Reshaping a minibinder for a Sinobaca protein-tyrosine-phosphatase

The starting design was a 94-residue helical minibinder that lay against a protein-tyrosine-phosphatase from Sinobaca, mainly through its second and third helices.

Target sequence: MKTHVLFVCLGNICRSPIAEAVFRSCAAAENLENAVKIESCGLGDWHIGRPPHEKTLEVLNEHQINTSELKASLFDKTKVSKDTYIIVMDDENEQTVRSLISPDSVKAVHKLLDFHPEIQTGTDVPDPYFSGDFSGVYDMIEQSCKPLLNWVRKREGL

Starting design: NKEKKKKEFEAIIRELDKILEILAEKEGKLNKVDEGINEYLEDFRDILEEALEKGNYEFSLRSLKLYLKKVYRYSEGNPELQRAVKKAIRKIKA

The two are predicted to dock like this:
Amino acid sequence: MKTHVLFVCLGNICRSPIAEAVFRSCAAAENLENAVKIESCGLGDWHIGRPPHEKTLEVLNEHQINTSELKASLFDKTKVSKDTYIIVMDDENEQTVRSLISPDSVKAVHKLLDFHPEIQTGTDVPDPYFSGDFSGVYDMIEQSCKPLLNWVRKREGL
Amino acid sequence: NKEKKKKEFEAIIRELDKILEILAEKEGKLNKVDEGINEYLEDFRDILEEALEKGNYEFSLRSLKLYLKKVYRYSEGNPELQRAVKKAIRKIKA
């Protein structure tokens, strides 16, 4: 697999695990699960090795999305490359990622909701840890995944 | 140097306790975001306290700074809280 999509948030237990799991389901529906390496990670290390937040697992299970392989990991700049699309959840994630890598070391860095068909460009995925709204976050992420996949397919000739 | 790390963790806990005290003065009247901040910081305090108890200083103060910057953003509607969070961030040299 050459093409790499890496979802990033702070803790890797709420937002980016939803994005990874839903995007993988999207890619599988298009028979692309073996053409694109799909991962998520966090910018903080306090949750490394833990499964997603209980309410994250709950909302994914309600939508029958496989959660069995989701585990929090730390962003590792040695494992990204010019084949990597880094998809962040908010402005702070973007700032932190850009501070950790050279501008030309990856294919692209974008906020996930820039791919949402109805949400204004530049909008953050809110942290459901504070809002409590895991269902709303799921919906935002889910609606962004198919447009993101289509955009990656076009750029990579998949 | 464990003694240096111990003093750093203790100082950070004191700043977190100041923030938690501000929130405690509004107990029963916190909005939903403030409740989330309270729970978030209590979790961090518990992690730091356990680290002190066990002499384990492996987790990253850089990560704590990232978490507190998020708290700072979510505290925007509460100037007293936001100032206390900013002070805590400044105590972290990572």

The binder's F44, I47, F59, L64 and Y67 gathered around W46 in a target loop, while its Y40 rested against the target's Y129 and F130. Along helix 3, the binder's S63 hydrogen-bonded to target D45, and its K70 and R73 reached acidic target side chains. All structures and binding effects here were computed from models, and none was measured.

The first step was Y40F/K70S. The binder's Y40 had leaned on target Y129 and F130, and its K70 had lain along target L10 and F130, pairing with D127 close to the positive R15. Following these edits, the complex showed essentially unchanged predicted binding, and they were set aside. F40 kept the aromatic contacts, while S70 hardly reached the target. Losing the salt bridge may have been offset by relief from repulsion near target R15.

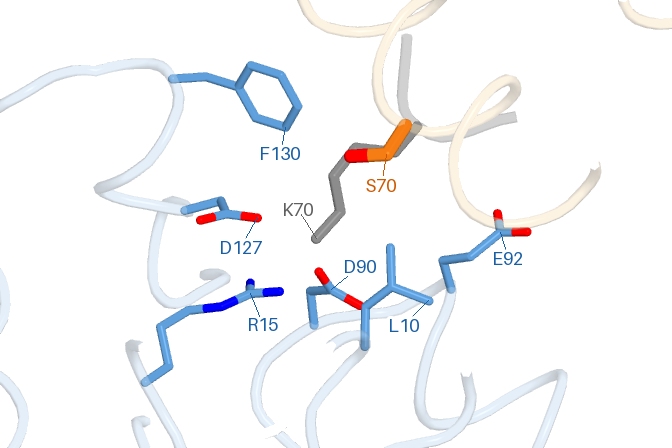
K70S is shown with target L10, R15, D90, E92, D127 and F130, with the old side chain gray, the new one orange and target residues blue. Here and below, any dashes link polar atoms that lie close in one sampled model; a bond that most other predictions lack is treated as absent in the text.

Next came I22V/D43E. The binder's I22, in helix 1, had no lasting target contact, and its D43, in helix 2, only grazed target Y129. In a word, the prediction was better, and this became the best design so far. V22 stayed off the interface, but E43 formed a salt bridge with target R50. The binder's Y67 also gained a hydrogen bond to the target's W46 backbone, and its R73 paired with target D90. Glutamate's extra reach was the likeliest cause, though neither edit was tried alone.

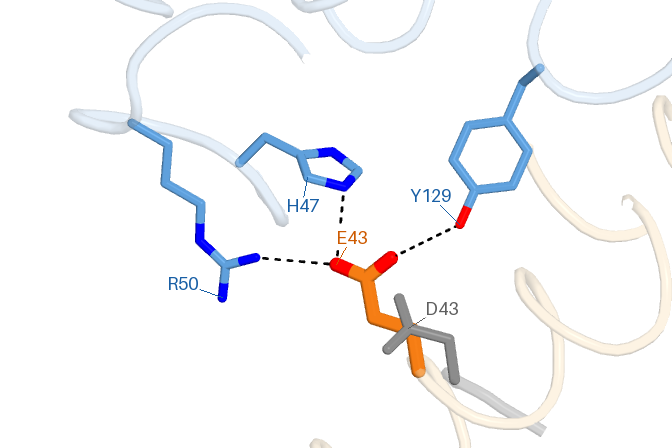
D43E is shown with target H47, R50 and Y129.

S60Y changed a residue in the binder loop before helix 3, whose backbone hydrogen-bonded to target W46. According to the prediction, it made the binder far worse at holding the target, and it was dropped. The model found no reliable placement for the binder. A backbone bond does not itself require serine, so the large ring may have crowded the site or distorted the loop.

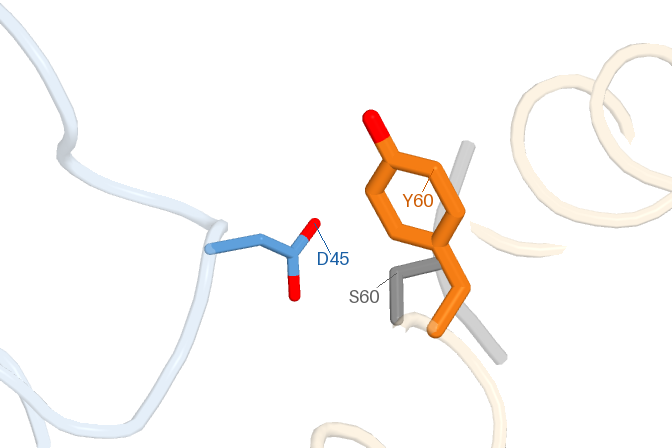
S60Y is shown with target D45.

L64E/R73M altered two helix 3 residues, a leucine against target W46 and an arginine paired with target D90 and D124. Following these edits, predicted binding was severely impaired, and both were discarded. No dependable complex emerged. Placing a charge in a hydrophobic cluster and removing one from an acidic patch could each have done harm.

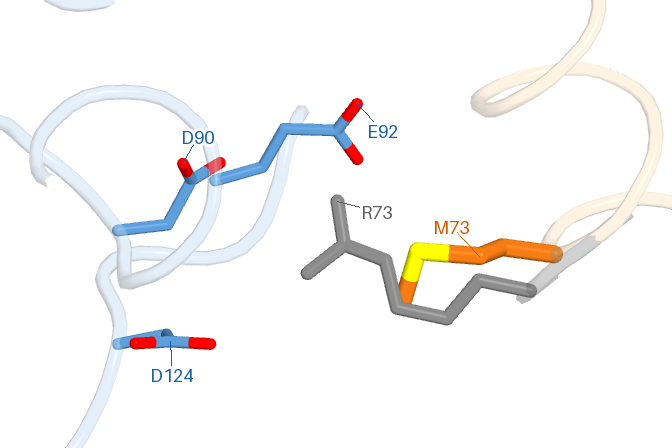
R73M is shown with target D90, E92 and D124.

F44V shrank a helix 2 side chain that pressed against target W46. The predicted verdict was worse, so phenylalanine stayed. V44 fell out of contact, the binder's Y40 left target Y129 and F130 for W46, and its S60 lost the backbone bond. The interface seemed to rearrange around the missing ring, and a new salt bridge from binder K70 to target D90 did not make up for it.

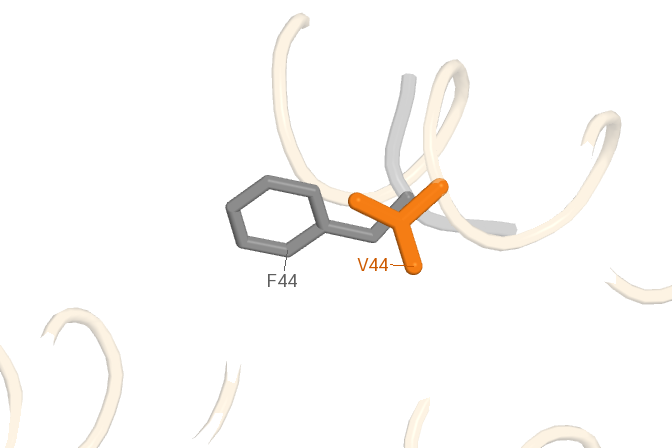
F44V is shown with the old binder laid onto the new pose and no target residue near enough to draw.

I37T replaced a helix 2 isoleucine that sat against target F130. By the prediction, the binder became worse at holding the target, and the edit was left behind. T37 only brushed F130, and the binder's Y67 and R73 lost their links to the target's W46 backbone and D90. The smaller, more polar side chain probably covered the ring less well.

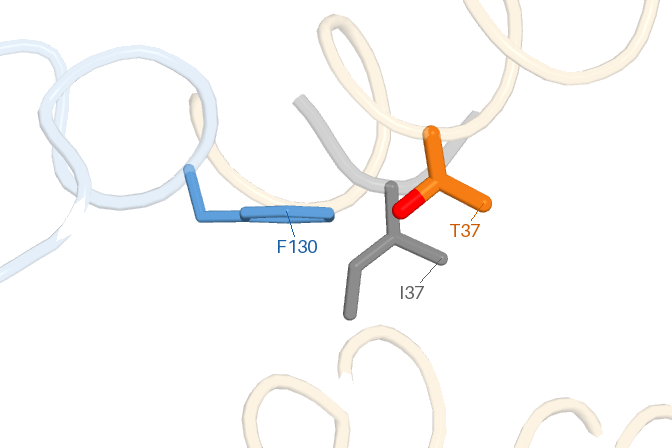
I37T is shown with target F130.

In E39Q/S60E/Y67K, the binder's E39 had skimmed target Y129 and its S60 had bonded to W46. Its Y67 had nestled among target L10, G44 and W46, hydrogen-bonding to the W46 backbone. Following these edits, modelled binding was greatly impaired, and none was kept. The binder's position became too uncertain to read contacts. Two new charges near the tryptophan and a lost aromatic ring were plausible causes, but could not be separated.

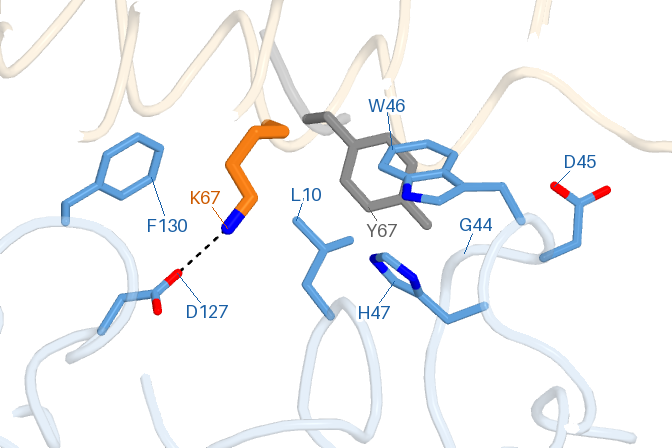
Y67K is shown with target L10, G44, D45, W46, H47, D127 and F130.

I37A/F44D/L66V changed binder residues that touched target F130, W46 and L10, respectively. Summed up briefly, the prediction was much worse, and the set was rejected. Again there was no trustworthy arrangement to inspect. All three edits removed hydrophobic bulk, and the losses at binder positions 37 and 44 echoed the earlier single edits. The effect of L66V itself remained unknown.

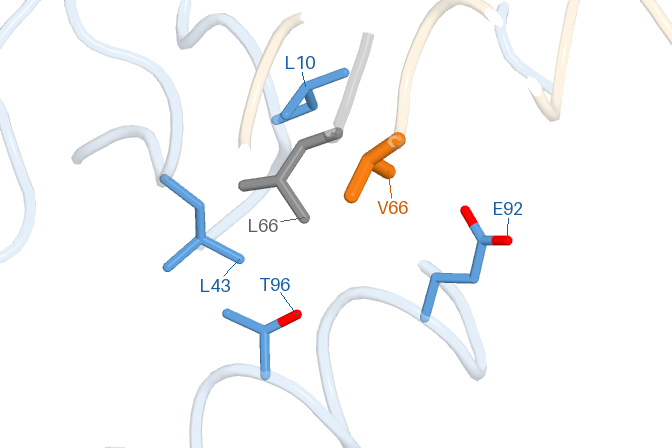
L66V is shown with target L10, L43, E92 and T96.

G36A added a methyl group to helix 2, where glycine had made only glancing contact with target Y129 and F130. According to the prediction, it made the binder better at holding the target, giving a new best design so far. A36 settled against both rings. It probably filled a small gap, and alanine's stronger preference for helices may also have helped.

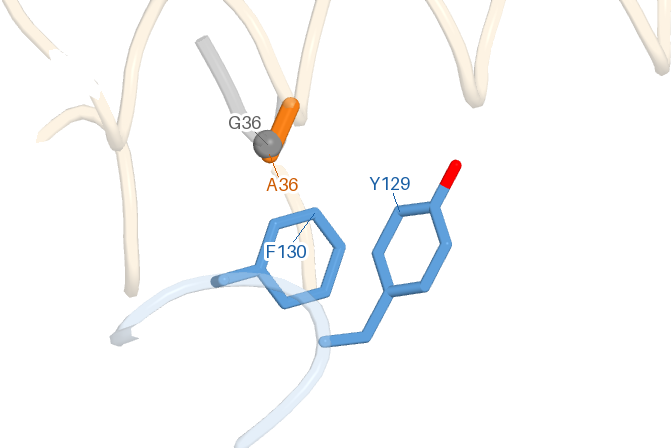
G36A is shown with target Y129 and F130.

Y67F removed the hydroxyl from a binder tyrosine that touched target L10, G44, W46 and H47 and hydrogen-bonded to the W46 backbone. Following this edit, the complex showed sharply impaired predicted binding, and tyrosine was retained. F67 left that site for target F130, while the binder's L48, F59 and S60 all lost hold of target W46. The hydroxyl appeared to fix the ring in place, and the surrounding cluster with it.

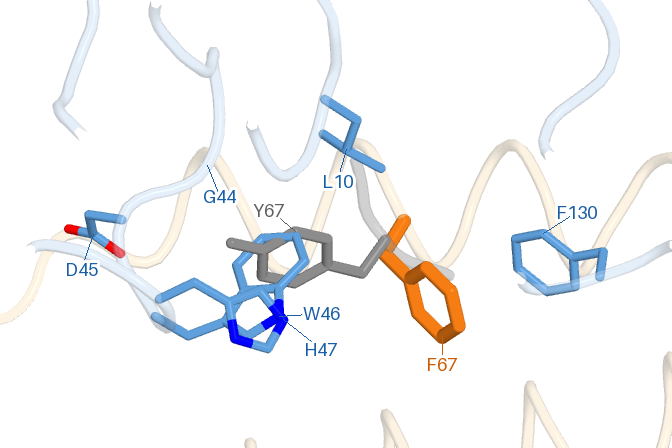
Y67F is shown with target L10, G44, D45, W46, H47 and F130.

K26R/V33T/F59P came next. The binder's K26 had no regular target contact, its V33 in helix 2 touched target F130, and its loop residue F59 touched W46. The one-word summary of the prediction was better, and all three entered the best design so far. R26 remained off the interface, T33 hydrogen-bonded to the target's F130 backbone, and P59 still met W46. The new bond or a stiffer loop could explain the gain, but no edit was isolated.

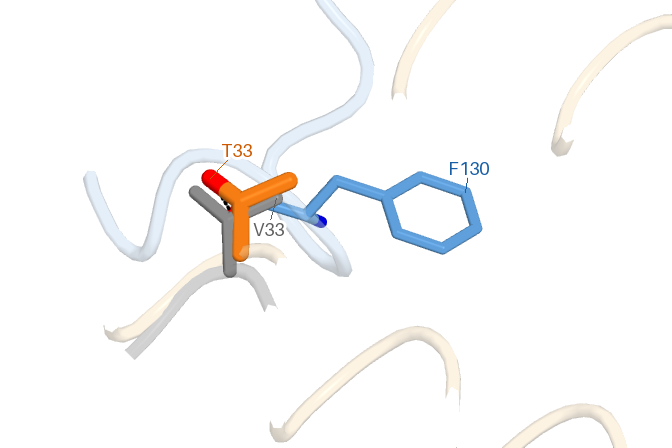
V33T is shown with target F130.

K32Q changed a helix 2 lysine that had no consistent contact with the target. The prediction left the binder about as good at holding the target as before, and the edit was not adopted. Q32 came only fleetingly near target F130, S131 and G132, probably too far out on the rim to matter.

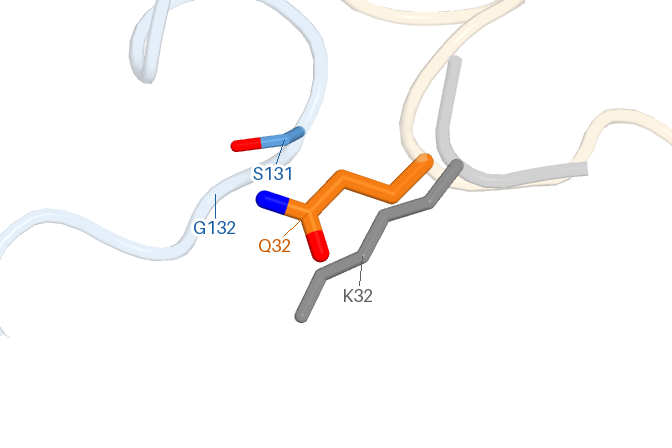
K32Q is shown with target S131 and G132.

In A36G/F44T/Y67L, the binder's A36 had rested on target Y129 and F130, and its F44 on W46. Its Y67 had contacted target L10, G44 and W46 and bonded to the D45 and W46 backbone. Following these edits, computed binding was heavily impaired, and they were abandoned. G36 drew back from the rings, T44 still touched target W46, and L67 made only faint contact with L10. The loss fitted earlier results at all three positions, although their shares were unclear.

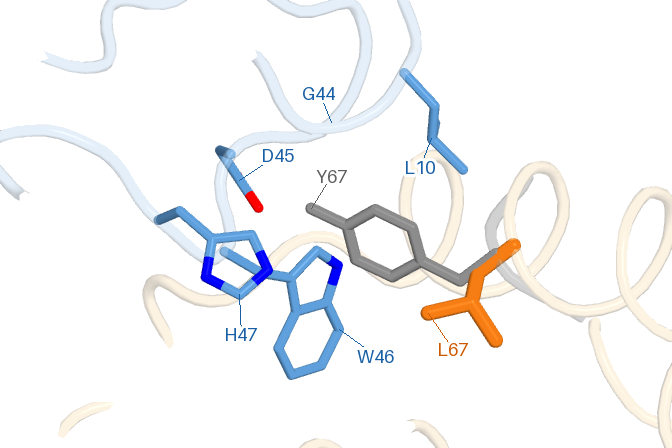
Y67L is shown with target L10, G44, D45, W46 and H47.

R62S/L64I/K69R edited helix 3, where R62 had grazed target S99 and L100, L64 had met W46, and K69 had brushed E92. In short, the prediction was worse, and the best design so far stood. S62 and I64 made no lasting contact, and R69 stayed marginal. The binder's I47 and L48 lost target W46 and its T33 lost the F130 bond, although its S60 gained bonds to target D45. Isoleucine's branching near the backbone may have unsettled the cluster, but it was not tested alone.

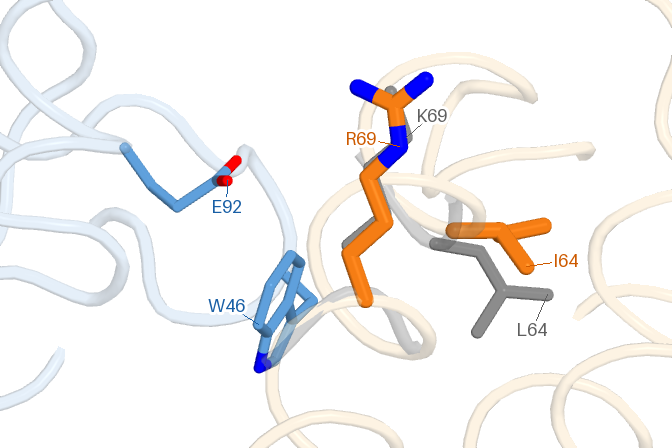
K69R and L64I are shown with target W46 and E92.

E43L/S60A replaced the binder glutamate paired with target R50 and the serine whose backbone bonded to W46. According to the prediction, the binder became far worse at holding the target, and neither edit was kept. Both new residues lost contact, and the binder's P59 and Y67 lost their respective contact and hydrogen bond with target W46. Leucine could not pair with arginine, and serine may have shaped the loop in a way alanine could not, so either might have been responsible.

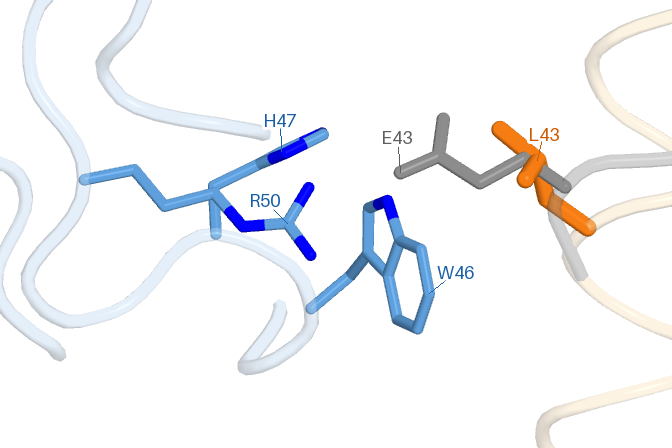
E43L is shown with target W46, H47 and R50.

The best design overall carried I22V/K26R/V33T/G36A/D43E/F59P. It was predicted to bind far better than the start, with a confidently modelled interface.

Final design: NKEKKKKEFEAIIRELDKILEVLAEREGKLNKTDEAINEYLEEFRDILEEALEKGNYEPSLRSLKLYLKKVYRYSEGNPELQRAVKKAIRKIKA

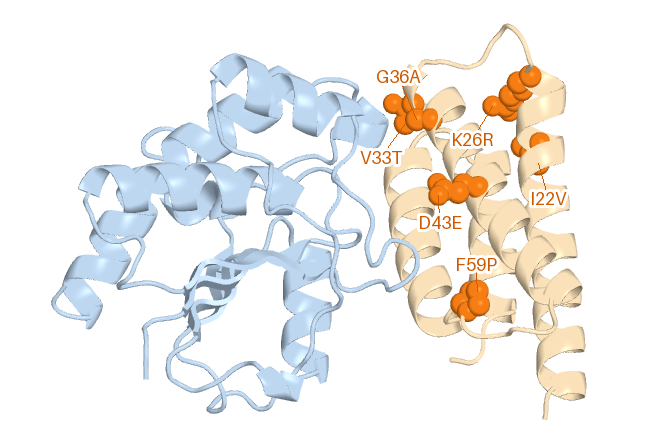
The final complex is shown with the target pale blue, the binder pale orange and side chains that differ from the start as orange spheres.

The predictions favored a binder that enclosed target W46 with hydrophobic side chains, including F44, I47, L48 and L64, and that kept tyrosine at 67 to bond with the target's loop backbone. Every replacement of the binder's S60 also came with a large predicted loss, though only tyrosine was tried alone. Against target Y129 and F130, they favored alanine at binder position 36 and isoleucine at 37, alongside an aromatic ring at 40.

Around these patches, the favored design placed E43 opposite target R50, T33 at the F130 backbone and R73 by D90 and D124, with support only from combined edits. The binder's S63, L66 and Y74 also contacted the target but were never probed singly, while positions 32 and 70 looked tolerant. The predictions argued against shrinking binder residues 37 or 44, adding bulk at 60 or removing the hydroxyl at 67 and, less certainly, against putting charge into the cluster around target W46.